A binder for this site must cover exposed aromatic and aliphatic side chains while satisfying the polar groups scattered among them, since burying a polar group without a partner is costly. The target is a general stress protein from the Terrabacteria group, or possibly one domain of it, and the binder is an antibody Fv.

Target: MVTRSTFTPVADGDALDALWERSGAEPVVLFKHDPFCSISLVAYQEVANLGRDVAVVDVARAKALAKDVAKRTGVRHESPQVIVLRDGAAAWDASHWDITANAIADALADGPATP

Starting design: VH: QVQLVQSGAEVKKPGASVKVSCKASGYTSPDDFISWVRQAPGQGLEWMGVIFPNGRTKYAQKLQGRVTMTTDTSTSTAYMELRSLRSDDTAVYYCARHLKKGGRVWGQGTTVTVSS VL: DIQMTQSPSSLSASVGDRVTITCRASEDVHEFLSWYQQKPGKAPKLLIYAAEALHTGVPSRFSGSGSGTDFTLTISSLQPEDFATYYCQQLLNGFTFGQGTKLEIK

Co-folded model of the target and the binder:
């Protein structure tokens, strides 16, 4: 049975700082989600099926935070978007219909596994 | 405004197949996707499956192996084919377009009657 | 598959009544729940999406609430045109519907 992901909201810059620090110890899945968008609904289904801890930015309500993520990562903002962070950097990203559970799982597998 | 027009009513015998079309007119977005829903006489709505713009499909478990959903982007038409028909497949079949901004547009419905 | 159970299966009410219909999911569907109204011989009409977002053109007497497994559709003051069958639908994994709630005039 595939365990569904745990979604943890990212509400401010302090929460982003914590995620960047955590990315030094383990890969972080950051999901930029618009709850009012049908594409983002489908992306959410894919991310939910990972069975991982996922940090979620609500880009419909937190536009400044979405811009902050783009500045930190150098990845152009898109919505929906998934970024895998490793060691304070975007190791992988995908947007819109390219967001699939398999692609994210592959990106997580490209580095050292954490317990 | 997008509108969906479905193909006409069909009468089929058990064991046959049916292919229902759903043509979009007006403005469409390449990010919209199509689900198919049926409703047997006097019964509730039953989700059949969905097809996404990248061609990926998901089908209701009870219909796995009997249903195929496709799209033809050149004609803005979605298709649902149901094979090995049984009398309990008698229903009105709807296409529903999921709009990028969360809205929904429904086709008018296609009555399929399966009788011996 | 995620099972959706509506309560009640039917109810009778008078114009002006407050009506509450509930929907329970067999597993957590977060906010991915829609409510529909259907009249005989017609396609369903979207009322609410994302559990609480009112679809364009839907009267404000309709409201949705809930998240996770328990959801509620409320009609604050019933109007004659509201007598219909109502369905919930989850959109997290598959797009399964509840069995429907028929709202009849008392």
């Amino acid at each position: 049975m595939v365990t569904r992901s745990t979604f943890t909201p990212v509400a401010d810059g302090d929460a982003l700082d914590a995620l960047w620090e955590r990315s030094g110890a383990e890969p972080v899945v950051l999901f930029k989600h618009d709850p009012f968008c049908s594409i983002s609904l489908v992306a959410y289904q894919e991310v939910a099926n990972l069975g991982r801890d996922v940090a979620v930015v609500d880009v419909a309500r937190a536009k400044a935070l979405a811009k902050d993520v783009a500045k930190r990562t150098g990845v152009r903002h898109e919505s929906p978007q998934v970024i895998v962070l490793r060691d304070g950097a975007a190791a992988w990203d995908a947007s819109h219909w390219d967001i699939t559970a398999n692609a994210i799982a592959d990106a997580l597998a490209d580095g050292p596994a954490t317990p | 405004q997008v509108q969906l027009v479905q193909s006409g009513a069909e009468v089929k015998k058990p064991g046959a197949s049916v292919k229902v079309s759903c043509k979009a007119s007006g403005y469409t977005s390449p990010d919209d996707f199509i689900s198919w829903v049926r409703q047997a006489p006097g019964q509730g709505l039953e989700w059949m499956g969905v097809i996404f713009p990248n061609g990926r499909t998901k089908y209701a478990q009870k219909l796995q192996g009997r249903v195929t959903m496709t799209t033809d982007t050149s004609t803005s038409t979605a298709y649902m084919e149901l094979r090995s028909l049984r009398s309990d497949d008698t229903a009105v079949y709807y296409c529903a377009r999921h709009l990028k901004k969360g809205g929904r547009v429904w086709g008018q419905g296609t009555t399929v009657t399966v009788s011996s | 598959d995620i099972q959706m159970t509506q309560s009640p299966s039917s109810l009778s009410a008078s114009v002006g009544d407050r009506v509450t219909i509930t929907c329970r999911a067999s597993e957590d569907v977060h906010e991915f729940l829609s409510w529909y109204q259907q009249k005989p011989g017609k396609a369903p009409k979207l009322l609410i999406y994302a559990a609480e977002a009112l679809h364009t053109g839907v009267p404000s007497r309709f409201s949705g609430s809930g998240s996770g497994t328990d959801f509620t559709l409320t009609i604050s003051s019933l109007q004659p045109e509201d007598f219909a069958t109502y369905y919930c639908q989850q959109l997290l994994n598959g797009f399964t519907f509840g069995q429907g709630t028929k709202l009849e005039i008392k």

All structures and effects here come from computed predictions, and none is measured. H: and L: mark the binder's heavy and light chains, each numbered sequentially, and unprefixed residues belong to the target. The site comprises a helix running through Ser38 to Ala48, the neighboring Pro35 and Phe36, an N-terminal stretch including Arg4 and Phe7, and Trp97 in a loop. Each trial is compared with the reference, the best design so far.

## Trial 1

Problem: What does tyrosine in place of H:Phe52, in CDR-H2, do?

Solution: It is expected to make no real difference. Either ring rests against Val42 and Trp97. The added hydroxyl bonds to Gln45, but may only repay the cost of leaving water. Phenylalanine stays.

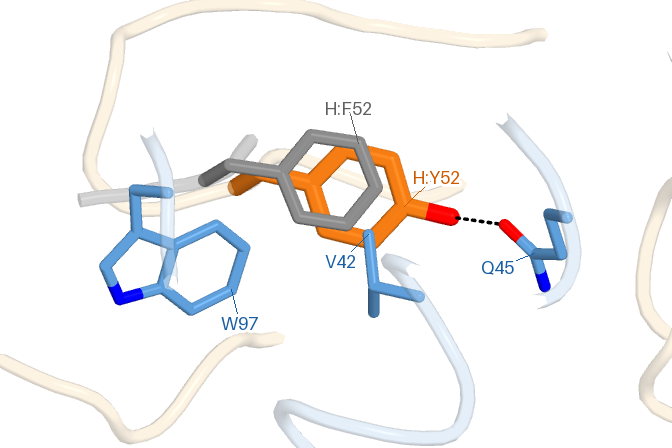
Tyrosine in place of H:Phe52 with Val42, Gln45 and Trp97; close-ups show the old side chain gray, the new one orange and target residues blue. In every panel, a dashed line is a polar contact in that particular model; a bond that most other predictions lack is treated as absent in the text.

## Trial 2

Problem: How does aspartate in place of H:Pro53, also in CDR-H2, fare?

Solution: The change is expected to hurt, and is dropped. Proline lies against Trp97, whereas the variant has no reliable placement. A carboxylate plausibly makes a poor neighbor for the indole face.

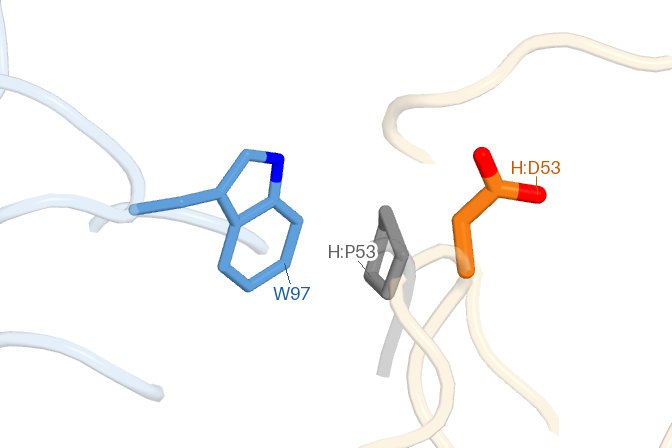
Aspartate in place of H:Pro53, with Trp97.

## Trial 3

Problem: What follows from glycine in place of H:Asp31 in CDR-H1?

Solution: Glycine is expected to hurt, so aspartate remains. Aspartate contacts Ile39 and hydrogen-bonds to Trp97, and removing its side chain probably forfeits both. How the variant docks is uncertain.

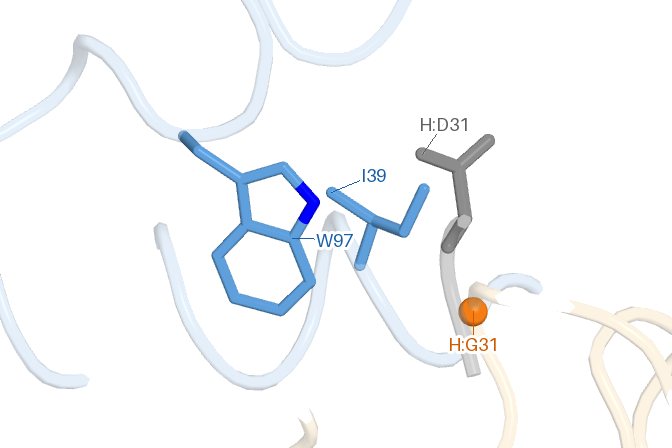
Glycine in place of H:Asp31, with Ile39 and Trp97.

## Trial 4

Problem: What about isoleucine in place of L:Ala53 (CDR-L2) with threonine in place of L:Leu92 (CDR-L3)?

Solution: Together they are expected to hurt, and neither is kept. L:Ala53 touches Phe36, while L:Leu92 lies against Tyr44 and Gln45 and bonds to the latter through its backbone. Both replacements branch near the backbone and may fit awkwardly, but the variant's position is unresolved and the blame cannot be divided.

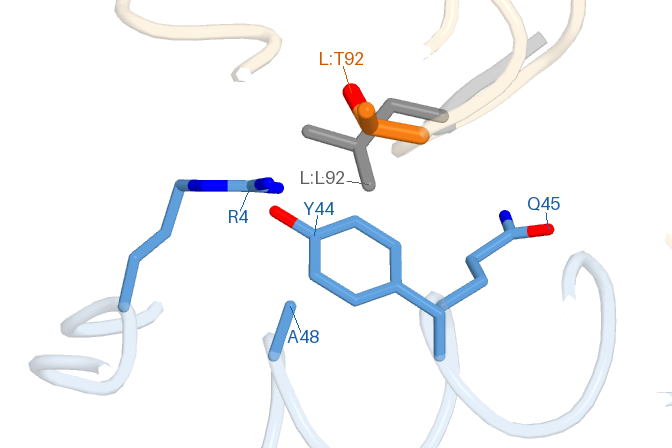
Threonine in place of L:Leu92, with Arg4, Tyr44, Gln45 and Ala48.

## Trial 5

Problem: What comes of proline in place of H:Phe33 (CDR-H1) with alanine in place of H:Gly102 (CDR-H3)?

Solution: This pair is expected to hurt greatly and is discarded. The phenyl ring covers Ser38 and Val42, while the glycine only grazes Phe36 and Ser38. No dependable complex emerges. Losing the ring is a plausible cause, though either change could distort its loop.

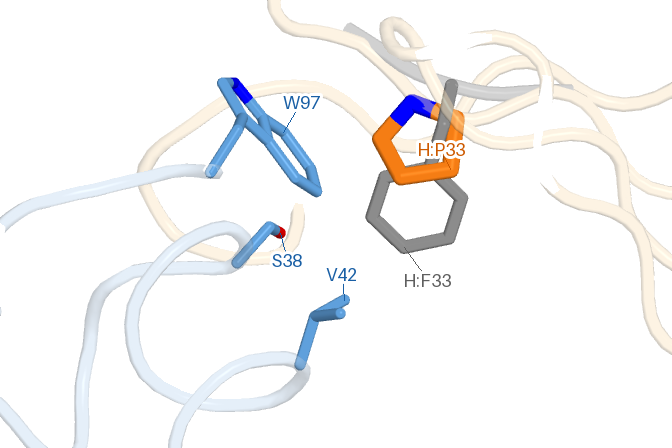
Proline in place of H:Phe33, laid onto the earlier pose, with Ser38, Val42 and Trp97.

## Trial 6

Problem: How does methionine in place of H:Phe33 perform alone?

Solution: It is expected to hurt badly, leaving the docking uncertain and the reference unchanged. Methionine is also hydrophobic, so the surface at Ser38 and Val42 seems to need the flat, rigid shape of the ring as well.

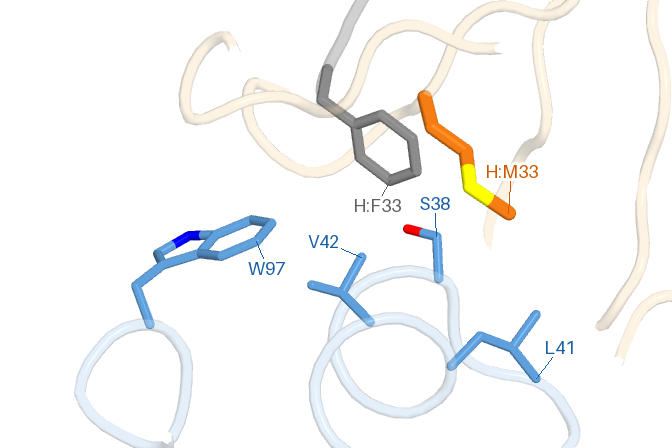
Methionine in place of H:Phe33, with Ser38, Leu41, Val42 and Trp97.

## Trial 7

Problem: What happens with tyrosine in place of H:Phe33 and serine in place of H:Pro53?

Solution: The combination is expected to hurt severely and is set aside. With no trustworthy placement, the old contacts to Ser38, Val42 and Trp97 cannot be followed. The tyrosine hydroxyl may lack room, or serine may suit Trp97 poorly; this trial cannot separate them.

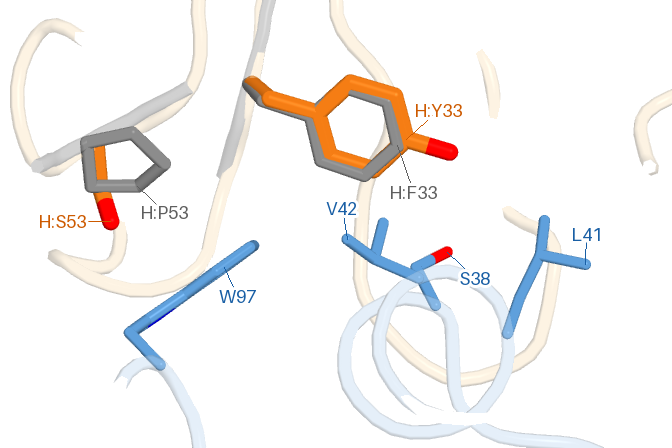
Tyrosine in place of H:Phe33 and serine in place of H:Pro53, laid onto the earlier pose, with Ser38, Val42 and Trp97.

## Trial 8

Problem: What is the effect of isoleucine in place of H:Asp31?

Solution: Isoleucine is expected to hurt and is not adopted. It might seem a natural partner for Ile39, but its side chain cannot hydrogen-bond to Trp97, and the variant's placement is doubtful. As with glycine, the loss of aspartate's polar group may be the trouble.

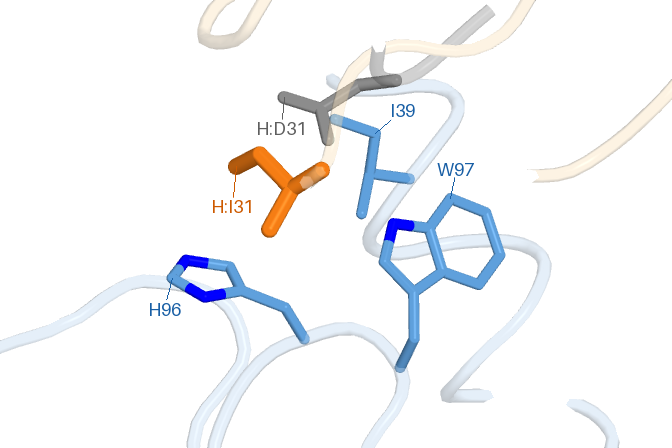
Isoleucine in place of H:Asp31, with Ile39, His96 and Trp97.

## Trial 9

Problem: What does tyrosine in place of L:Phe95, in CDR-L3, do?

Solution: This change is expected to help, and joins the reference. Phenylalanine hardly reaches Gln45, whereas tyrosine both leans on it and hydrogen-bonds to it. Unlike in trial 1, the hydroxyl brings new packing along with its bond, which may explain the difference.

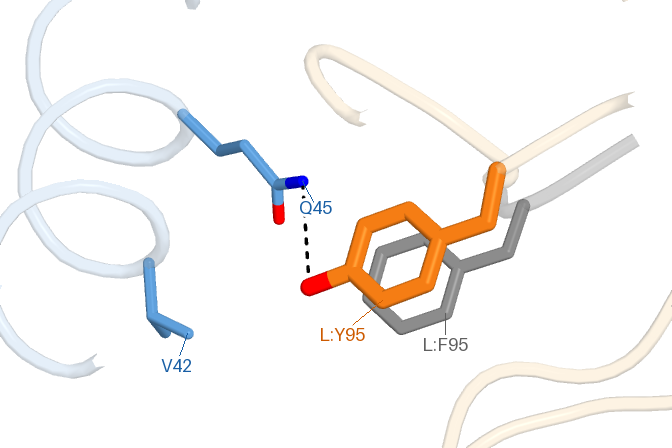
Tyrosine in place of L:Phe95, with Val42 and Gln45.

## Trial 10

Problem: How does glycine in place of H:Pro53 fare alongside tyrosine in place of L:His30 in CDR-L1?

Solution: The pair is expected to help, and both are carried forward. Tyrosine keeps histidine's packing against Phe7 and Tyr44 but trades a hydrogen bond to Tyr44 for one to the Ser5 backbone. Glycine nearly loses touch with Trp97, which now meets H:Phe33 and H:Asn54 and bonds to the H:Pro30 backbone instead of H:Asp31. Either change could supply the gain.

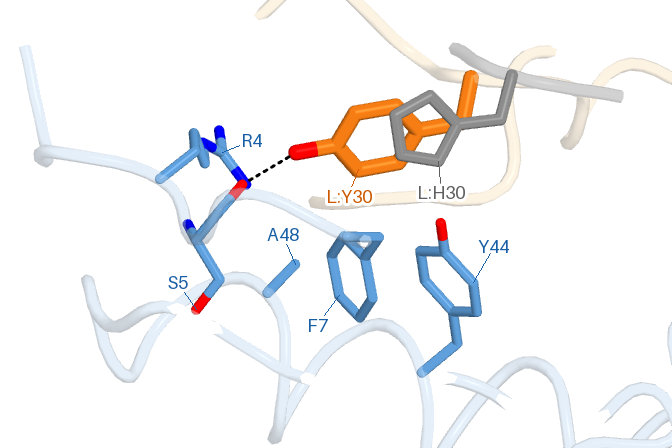
Tyrosine in place of L:His30, with Arg4, Ser5, Phe7, Tyr44 and Ala48.

## Trial 11

Problem: What follows from valine in place of H:Asp32 (CDR-H1) with tryptophan in place of L:Glu27 (CDR-L1)?

Solution: They are expected to hurt greatly, so both acids stay. L:Glu27 forms a salt bridge with Arg4 that tryptophan cannot make. H:Asp32 only brushes Trp97 but might support its own loop. The variant cannot be placed reliably, and either loss may matter.

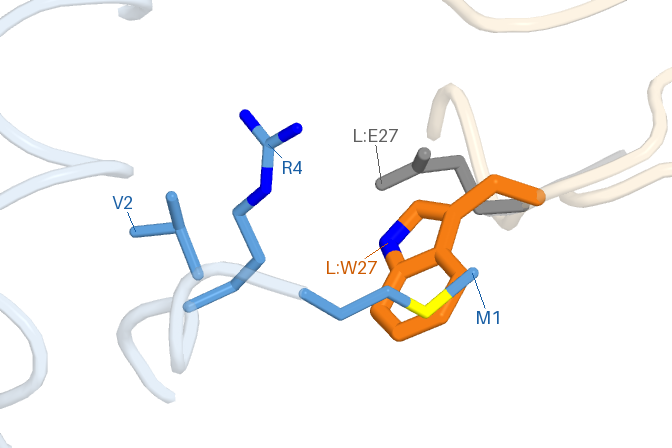
Tryptophan in place of L:Glu27, laid onto the earlier pose, with Met1, Val2 and Arg4.

## Trial 12

Problem: What about histidine in place of H:Gly53 with tryptophan in place of L:Tyr30?

Solution: These changes are expected to hurt badly and are dropped. Histidine adds bulk near Trp97, while tryptophan removes the hydroxyl that reaches Ser5 and sets a larger ring beside Phe7 and Tyr44. Crowding at either spot is conceivable, but no firm structure confirms it.

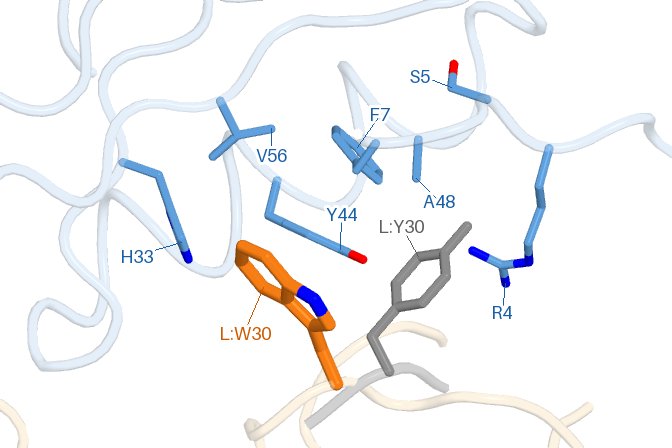
Tryptophan in place of L:Tyr30, with Ser5, Phe7, Tyr44 and Ala48.

## Trial 13

Problem: What comes of leucine in place of L:Phe32 in CDR-L1?

Solution: Leucine is expected to help and enters the reference. Phenylalanine contacts His33, Leu41 and Tyr44; leucine contacts Tyr44 and Gln45. Although L:Leu92 loses its packing on Gln45, L:Tyr30 now reaches Arg4, L:Glu31 hydrogen-bonds to Tyr44, and the L:Leu91 backbone regains its bond to Gln45. The smaller side chain may let its neighbors settle against the target.

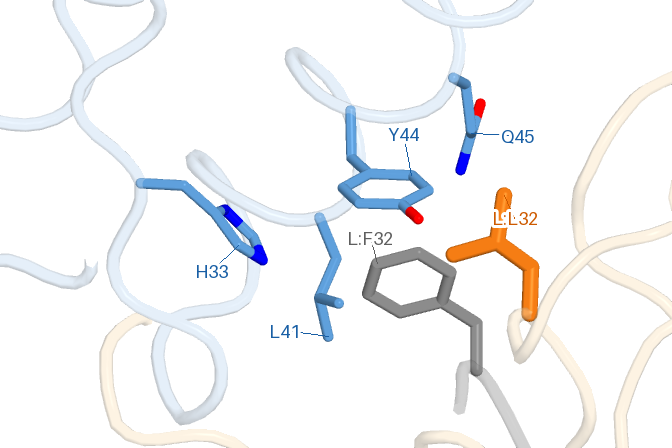
Leucine in place of L:Phe32, with His33, Leu41, Tyr44 and Gln45.

## Trial 14

Problem: How does histidine in place of L:Tyr30 perform alone?

Solution: The reversal is expected to hurt, so tyrosine stays. Tyrosine spans Arg4, Phe7, Tyr44 and Ala48 and bonds to the Ser5 backbone. Histidine packs and bonds only with Tyr44, and renewed contact between L:Leu92 and Gln45 does not compensate. This supports a role for tyrosine in trial 10, probably through its reach, and leaves glycine's share unknown.

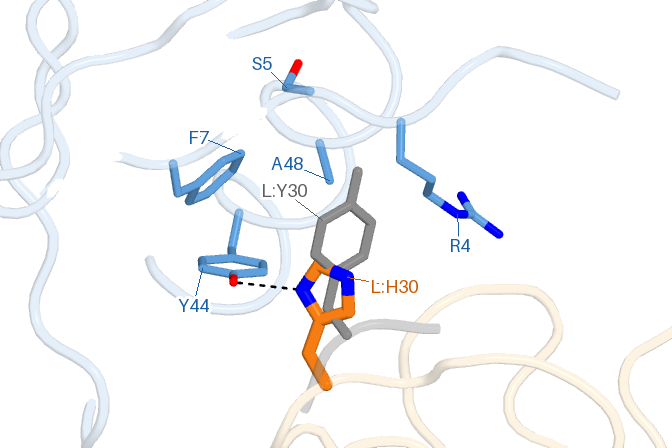
Histidine in place of L:Tyr30, with Arg4, Ser5, Phe7, Tyr44 and Ala48.

## Trial 15

Problem: What is the effect of proline in place of H:Asp31?

Solution: Proline is expected to hurt severely and is rejected, with its docking unresolved. In this reference aspartate touches Ile39 but lacks the bond to Trp97, so that bond is unlikely to be its whole value. It may also support a loop shape that proline's constrained backbone disrupts.

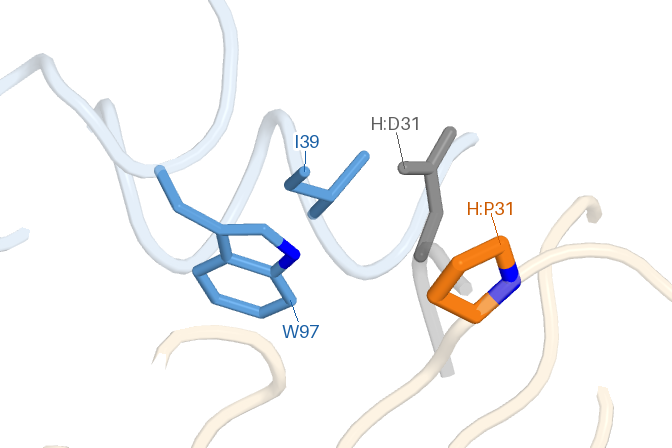
Proline in place of H:Asp31, laid onto the earlier pose, with Ile39 and Trp97.

## Trial 16

Problem: What happens with threonine in place of H:Lys100 (CDR-H3) and tryptophan in place of L:Tyr49 (framework)?

Solution: The pair is expected to hurt, and neither is retained. Threonine preserves the backbone-to-backbone bond with Ser38, and tryptophan extends tyrosine's contact with Phe36 to Pro35 and Leu41. The H:Pro30 bond to Trp97 disappears, but the contacts do not clearly explain the result. Wider contact need not mean a better fit.

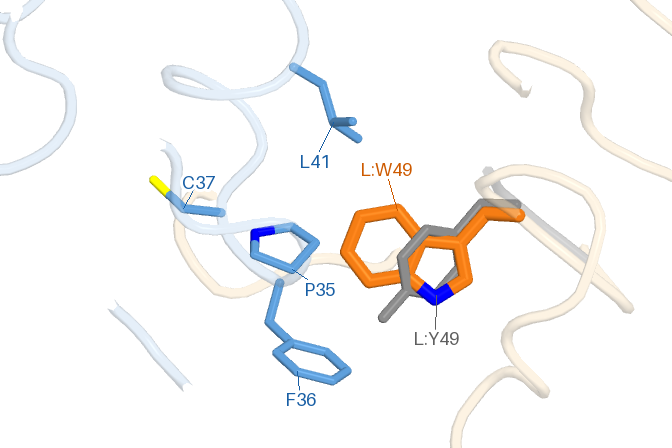
Tryptophan in place of L:Tyr49, with Pro35, Phe36, Cys37 and Leu41.

## Trial 17

Problem: What does tyrosine in place of H:His98, in CDR-H3, do?

Solution: It is expected to help and is kept. Histidine only skims Ser38, whereas tyrosine reaches Leu41, plausibly covering more of that nonpolar side chain. H:Asp31 regains its bond to Trp97 and adds a backbone bond to Ser38, while H:Pro30 and H:Phe33 let go of Trp97. The bond to the Ser38 backbone passes from H:Lys100 to H:Leu99.

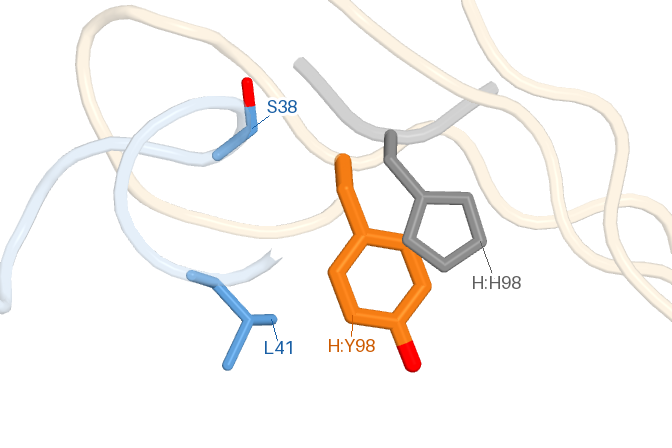
Tyrosine in place of H:His98, with Ser38 and Leu41.

## Trial 18

Problem: How does glycine in place of L:Ala53 fare with leucine in place of L:Gly94 in CDR-L3?

Solution: Together they are expected to help, and both are adopted. Neither position holds a steady contact with the target before or after. H:Lys100 takes back the Ser38 backbone bond from H:Leu99 and touches Ile39, while H:Asp31 loses its Ser38 bond and H:Asn54 leaves Trp97. The effect may be indirect, through loop shape, and cannot be assigned to either change.

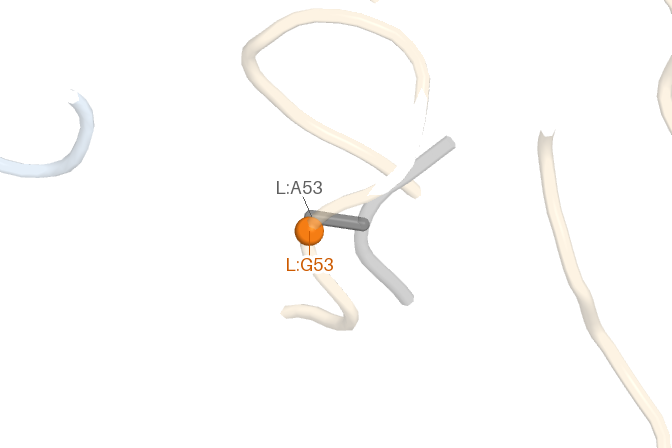
Glycine in place of L:Ala53, with no target residue close enough to be drawn.

The trial 18 design is the best overall, with a confidently predicted interface and a large expected improvement over the start. It carries H:Gly53, H:Tyr98, L:Tyr30, L:Leu32, L:Gly53, L:Leu94 and L:Tyr95.

Final design: VH: QVQLVQSGAEVKKPGASVKVSCKASGYTSPDDFISWVRQAPGQGLEWMGVIFGNGRTKYAQKLQGRVTMTTDTSTSTAYMELRSLRSDDTAVYYCARYLKKGGRVWGQGTTVTVSS VL: DIQMTQSPSSLSASVGDRVTITCRASEDVYELLSWYQQKPGKAPKLLIYAAEGLHTGVPSRFSGSGSGTDFTLTISSLQPEDFATYYCQQLLNLYTFGQGTKLEIK

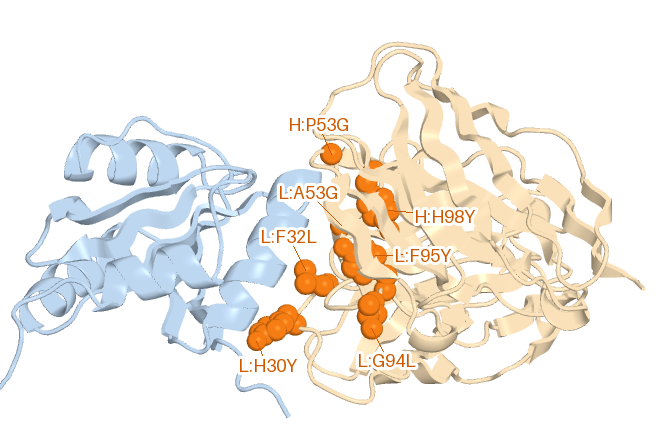
The final complex, with the target pale blue, the binder pale orange and side chains that differ from the start as orange spheres.

## What the target wants

The predictions favor close cover of the helix: phenylalanine at H:33 over Ser38 and Val42, either phenylalanine or tyrosine at H:52 beside Val42, tyrosine at H:98 against Leu41, and leucine rather than phenylalanine at L:32 beside Tyr44. They favor tyrosine at L:30 and L:95, where the ring packs and the hydroxyl finds a partner, the Ser5 backbone and Gln45 respectively.

Aspartate is preferred at H:31, next to Ile39 and Trp97. The modelled interface also retains the L:Glu27 salt bridge to Arg4, the L:Glu31 bond to Tyr44, L:Tyr49 against Phe36, and backbone bonds from CDR-H3 to Ser38 and from L:Leu91 to Gln45, although none of these is tested alone.

The predictions disfavor glycine, isoleucine or proline at H:31, methionine at H:33, aspartate at H:53 and histidine at L:30. Tryptophan at L:27, L:30 or L:49 and proline or tyrosine at H:33 also warrant caution, though each fares poorly only in company with another change.